Q: How does a small helical binder grip a surface where greasy patches lie among charged side chains? It has to cover the hydrophobic parts while giving nearby charges suitable partners. Here the target is a DUF4145 domain-containing protein from Vibrio cholerae, and the binder has three helices and 64 residues.

Target sequence: MQLEDKLQDESDRSAFLIIGALIEGRLEKVILAKLKEGSVLNHFGSGSFNNRINLAYSLGLIDSSRKALYHKFRDVRNKVAHSADFIDLSDVKIESVFSSHPSFGEELDNKVRAEVKRQDPEGMLNIDEFWTARRKFEFVFISEIRFLDLLAKSVERVA

Starting binder: SRLLELVERVTEAQVDAAHEAEIAALQRYRAEGTDESRQAVEDAFDRKVIVYWRLQLKSYRARQ

A: The structures and every effect on binding come from computational prediction, not measurement. Binder helix 2 lies along the target's R146, F147 and L150, helix 3 covers a hydrophobic patch around target F130 and F139, and helix 1 reaches target Q119. Each candidate edits the current lead, initially the starting binder.

Q: What does F45P do? In helix 3, F45 rests against the target's S103.

A: It is predicted to weaken binding greatly. P45 has no lasting contact, and neighboring D46 fits less closely against target K111. Proline lacks a backbone NH and probably disturbs the helix.

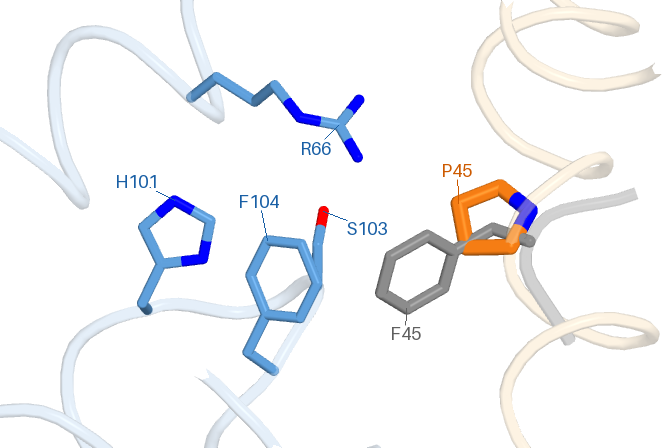
F45P near target S103 and F104, with the old side chain gray, the new one orange and target residues blue. In every panel, a dashed line is a polar contact in that particular model; the discussion ignores those that don't recur across predictions.

Q: And K48E/Y60F, both in helix 3? K48 hydrogen-bonds to target S143 near the like-charged R66, while Y60 meets target F130 and R135.

A: Expected affinity falls sharply. E48 keeps the hydrogen bond but gains no salt bridge with R66, and F60 retains only F130. Either edit could be responsible.

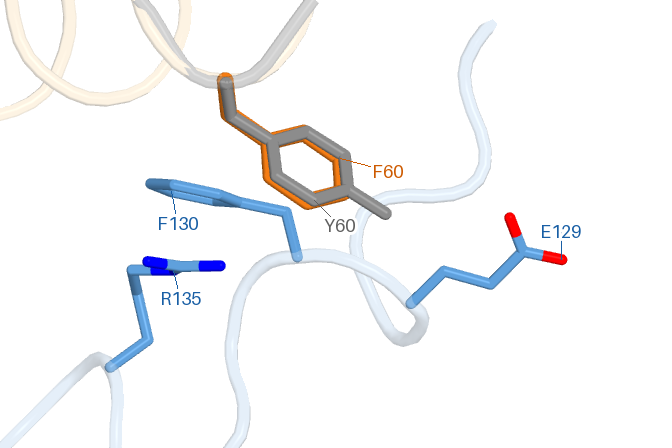
Y60F beside target F130 and R135.

Q: What about E12D/V15D in helix 2? E12 hydrogen-bonds to target Q2 and pairs with R146, which V15 only grazes.

A: The pair is predicted to destabilize the complex severely. D12 hardly reaches either partner, D15 takes up the salt bridge, and the binder shifts, loosening helix 1. Shortening one acid and adding another may pull it out of register.

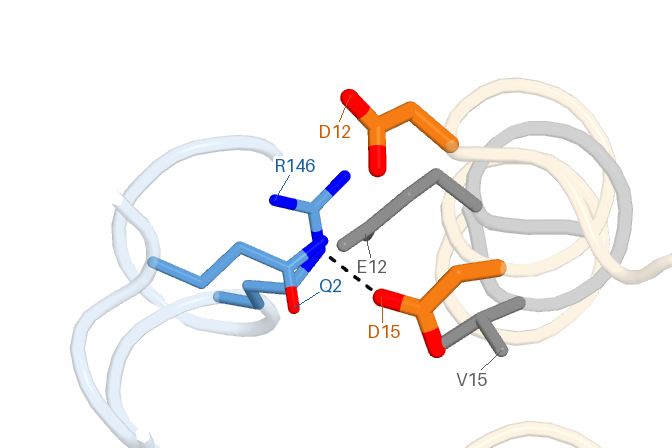
E12D/V15D with target Q2 and R146.

Q: How does L3R/R63K fare? In helix 1, L3 nestles among target V116, Q119, D120 and L125. In helix 3, R63 pairs with target D5.

A: Predicted binding is much weaker. R3 keeps only Q119, and K63 trades the salt bridge for contact with target Q8. Losing a hydrophobic anchor and an ion pair could both matter.

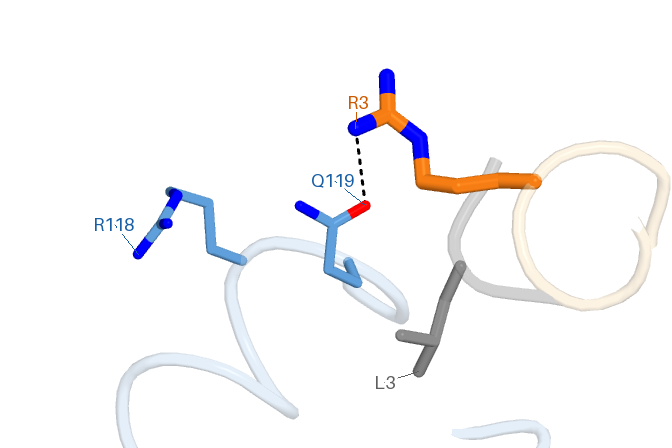
L3R near target R118 and Q119, with the old binder overlaid on the new pose.

Q: Take R30V/F45L. R30, in helix 2, touches target G60, and F45 touches S103.

A: Expected affinity is about the same, and the lead stays. The binder sits differently, however, with V30 against target F147, L150 and L151, and L45 against L108 and S143. That says little about either edit in the original arrangement.

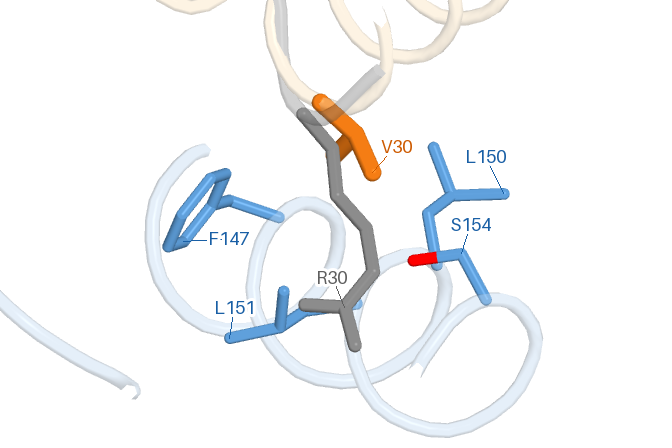
R30V by target F147, L150 and L151, with the old binder overlaid on the new pose.

Q: What happens with Y60L, where the tyrosine lies against target F130 and R135?

A: The edit is predicted to weaken binding. Leucine still reaches both residues, so the partners alone do not explain it. Tyrosine's broad ring and hydroxyl may suit this partly polar spot better.

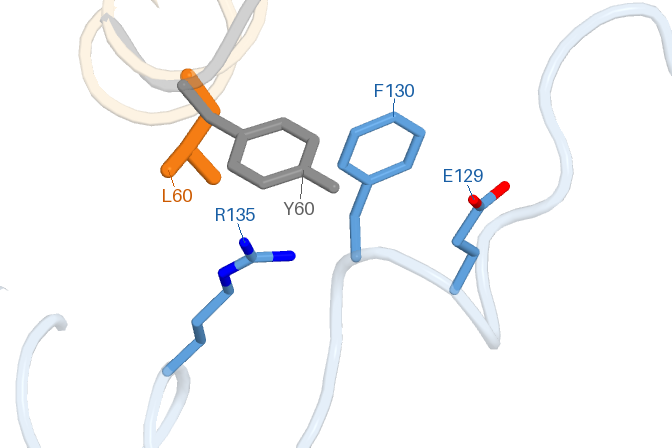
Y60L beside target F130 and R135.

Q: And L6S/R63Y? L6 leans on target Q119 from helix 1, and R63 has its salt bridge to D5.

A: Together they are expected to reduce affinity. S6 scarcely meets Q119, and binder L3 loses target V116. Y63 touches target Q8 and hydrogen-bonds to D9, which may not repay the lost ion pair or looser helix 1.

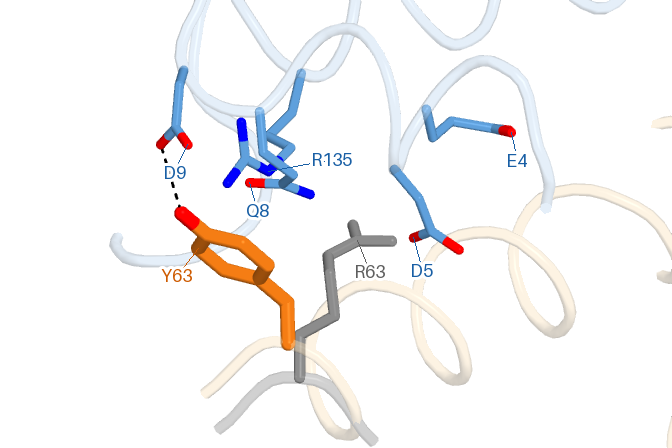
R63Y near target D5, Q8 and D9.

Q: K48 bonds to target S143 and sits close to R66. What does K48W do?

A: It is predicted to destabilize the complex. W48 contacts target F104, F139 and S143, but binder E22 loses its salt bridge to R66. The bulky ring may disrupt that pairing.

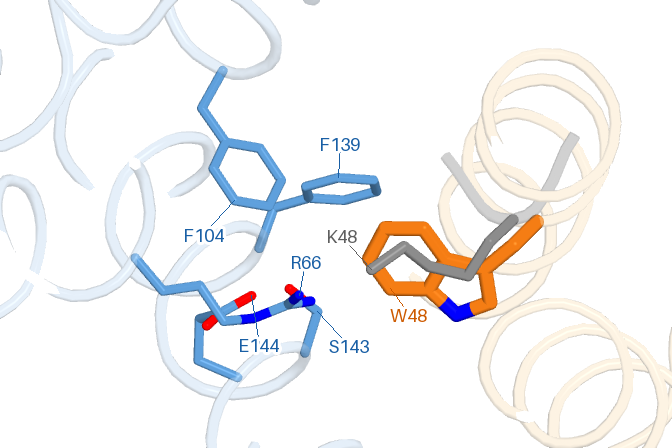
K48W among target R66, F104, F139 and S143.

Q: What about S59R? This helix 3 serine only brushes target Q2.

A: Binding is predicted to strengthen, and this becomes the current lead. R59 hydrogen-bonds to Q2 and forms a salt bridge with target E4. Its reach and charge likely explain the gain, even though binder E12 loses its pairing with R146 and H19 its hydrogen bonds to S143.

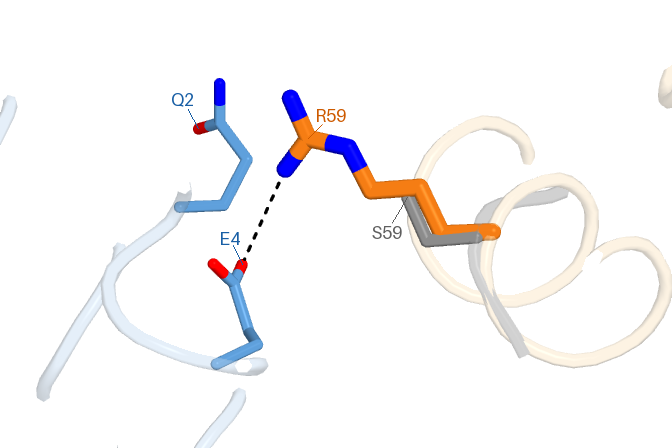
S59R with target Q2 and E4.

Q: On that lead, how does R30N/V49L do? R30 touches target G60, and V49, in helix 3, sits against L108 and F139.

A: A large loss of affinity is expected. N30 hydrogen-bonds to the G60 backbone, while L49 keeps valine's partners. Leucine may fit poorly in a tight space, but the contacts show no clear cause.

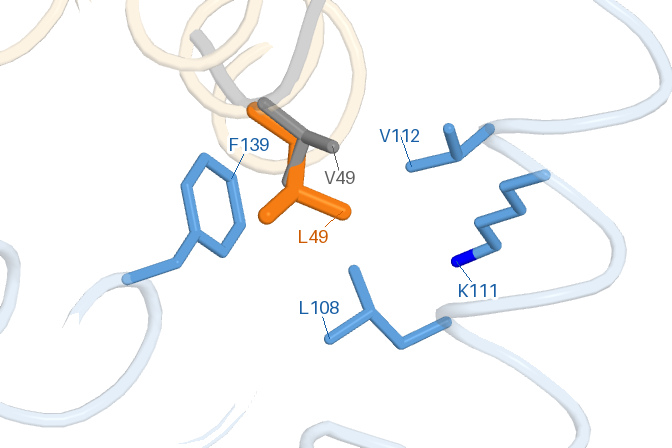
V49L near target L108 and F139.

Q: In helix 2, E22 pairs with target R66 and lies against F147. What follows from E22D?

A: The complex is predicted to be far less stable. D22 hardly reaches R66 and leaves F147, and binder I23 loses target L151. The charge is unchanged, so length seems to matter.

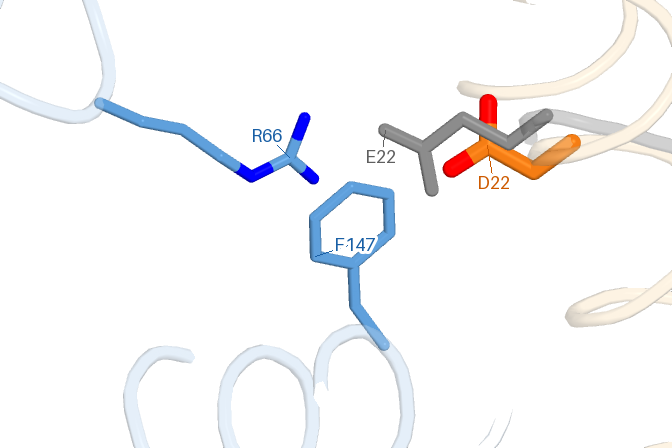
E22D beside target R66 and F147.

Q: And R30Q, at the residue touching target G60?

A: Predicted binding is essentially unchanged, so the lead remains. Q30 stays against G60 and hydrogen-bonds to its backbone. Arginine's charge appears dispensable here.

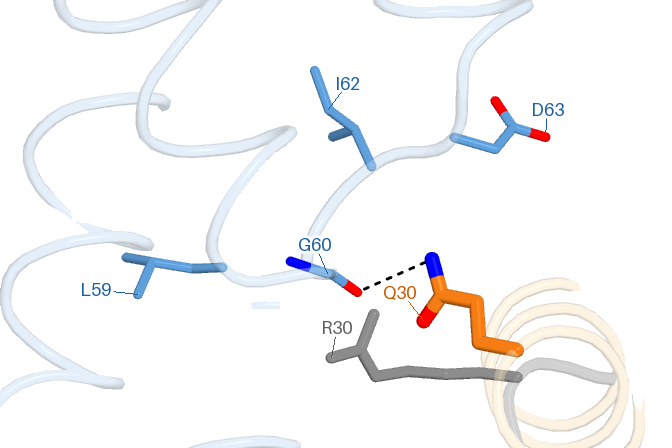
R30Q near target G60 and D63.

Q: What of H19F/W53F? In helix 2, H19 contacts target S143, R146, F147 and L150. In helix 3, W53 sits among V112, V116, I127, F130, W131 and F139.

A: The pair is expected to enhance affinity and joins S59R in the current lead. Both phenylalanines keep those partners, binder E12 regains its salt bridge to R146, and V15 settles against that arginine. Nonpolar rings may fit these largely hydrophobic sites better, though neither edit can be credited alone.

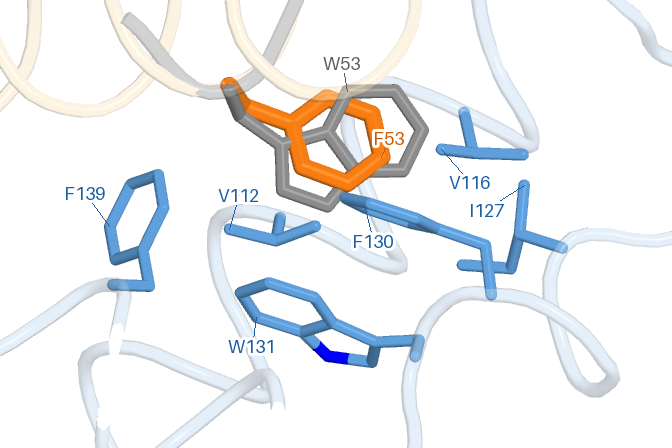
W53F among target V112, V116, F130 and F139.

Q: Does R30S change anything, given R30's contact with target G60?

A: Predicted stability holds about level, and the edit is not kept. Serine only skims G60, while binder Q27 gains a hydrogen bond to target S154 and R38 a salt bridge to D63. The G60 contact probably contributes little.

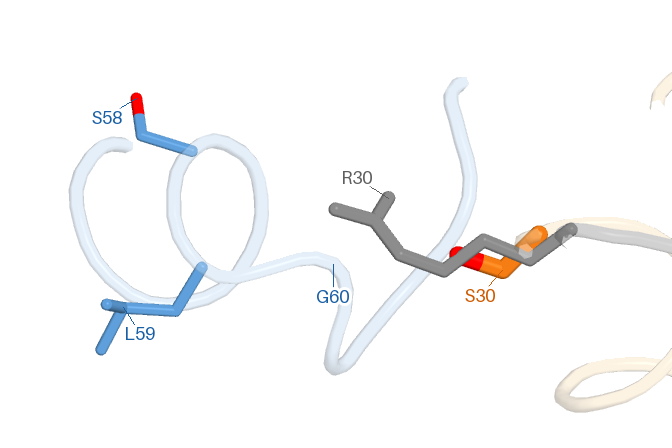
R30S near target L59 and G60.

Q: And L6Q/K48M? L6 rests on target Q119, and K48 now just sits near the positive R66.

A: This candidate is predicted to weaken binding. Q6 stays against Q119 and adds a hydrogen bond, whereas M48 finds no regular partner. Removing the apparent repulsion is not enough to help this pair, and the contacts leave the loss unexplained.

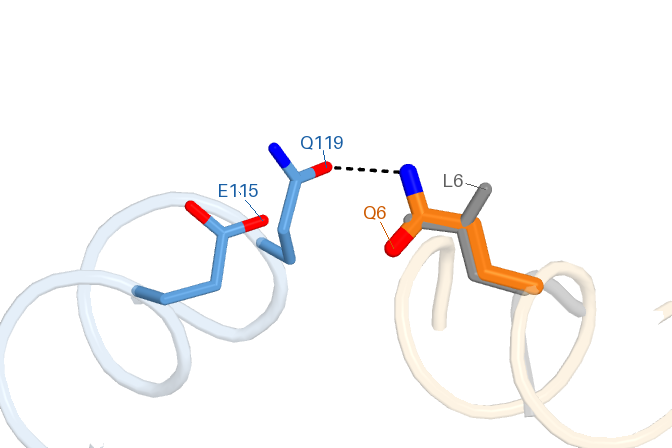
L6Q beside target E115 and Q119.

Q: What does F19W do, where phenylalanine meets target S143, R146, F147 and L150?

A: It is expected to reduce affinity substantially. W19 keeps all those partners and bonds to the S143 backbone, but binder E12 and V15 lose hold of R146. The larger ring probably crowds that arginine.

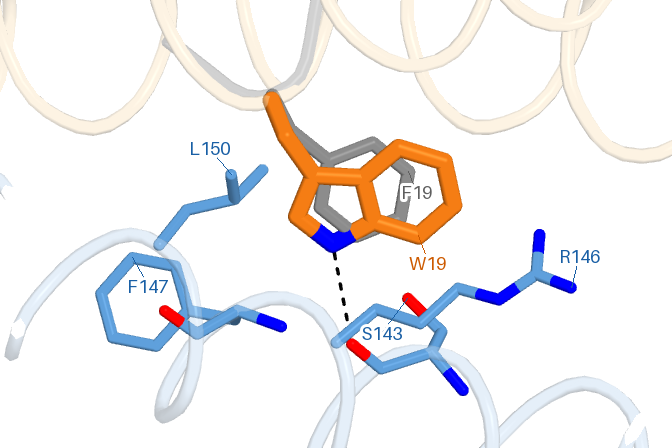
F19W among target S143, R146, F147 and L150.

Q: How about E22V, replacing the glutamate that engages target R66 and F147?

A: Predicted binding weakens drastically. Valine cannot form the salt bridge and makes only glancing contact with F147. Taken with E22D, this suggests that the position needs an acid with glutamate's reach.

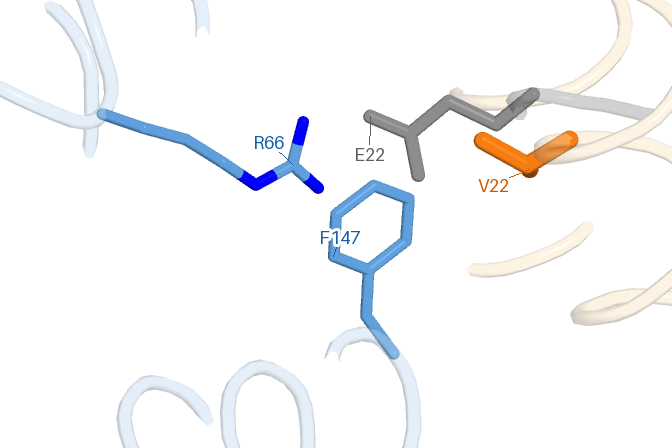
E22V beside target R66 and F147.

Q: F53 fills the target's hollow lined by V112, V116, I127, F130, W131 and F139. What about F53L?

A: Expected affinity barely moves, and the lead keeps phenylalanine. L53 touches only V112 and F139. New contacts elsewhere, including a hydrogen bond from binder S1 to target D120, may compensate.

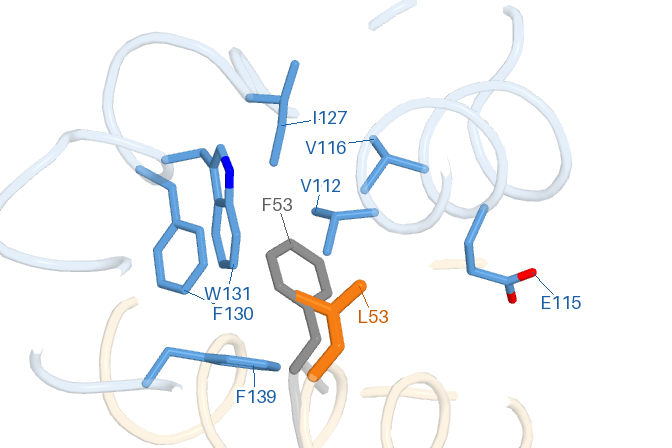
F53L among target V112, F130 and F139.

Q: And E20A? This helix 2 glutamate makes only faint contact with target L150.

A: No real change in binding is predicted, and the lead stands. A20 has no persistent partner, but there was apparently little to lose.

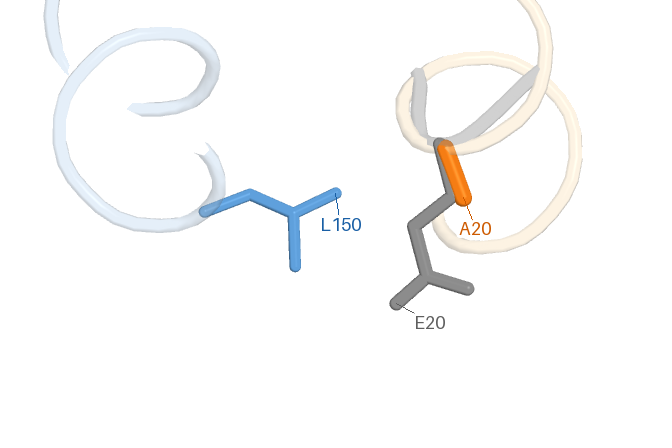
E20A near target L150.

Q: Which design is best overall?

A: The one carrying H19F/W53F/S59R, which is predicted to bind much more strongly than the start, with a confidently modelled interface.

Its sequence: SRLLELVERVTEAQVDAAFEAEIAALQRYRAEGTDESRQAVEDAFDRKVIVYFRLQLKRYRARQ

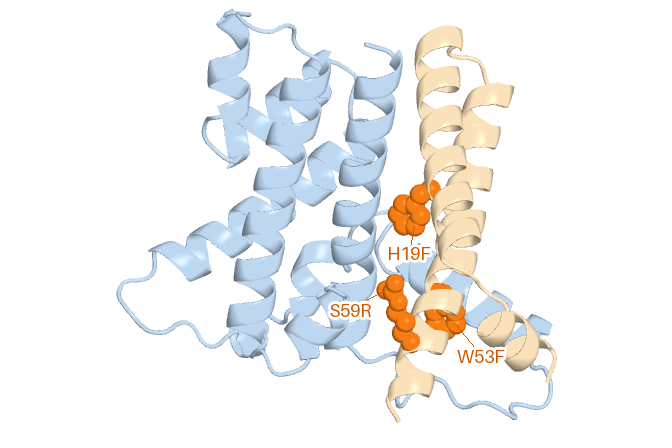
The final complex, with the target pale blue, the binder pale orange and side chains that differ from the start as orange spheres.

Q: What does this target want from a binder?

A: The predictions favor a well-fitted hydrophobic core bordered by long charged side chains. On the binder, F19 and I23 cover the target's F147 and L150, while V49 and F53 cover the patch around F139. Position 53 also accepts leucine. Tyrosine is preferred at 60, and L3 and L6 appear to hold helix 1 near target Q119, though that evidence comes from paired edits.

Among the charges, the clearest preferences are E22 for target R66 and R59 for target E4. The best design also pairs E12 and D16 with target R146, D46 with K111, R54 with E115, and R63 with D5. No candidate replacing K48 improves on its lead, while position 20 tolerates alanine and 30 tolerates glutamine or serine.

The predictions argue against proline at 45, tryptophan at 19 or 48, and shorter side chains at 22. Extra contacts are not enough when they come at the expense of neighboring salt bridges that the fit depends on.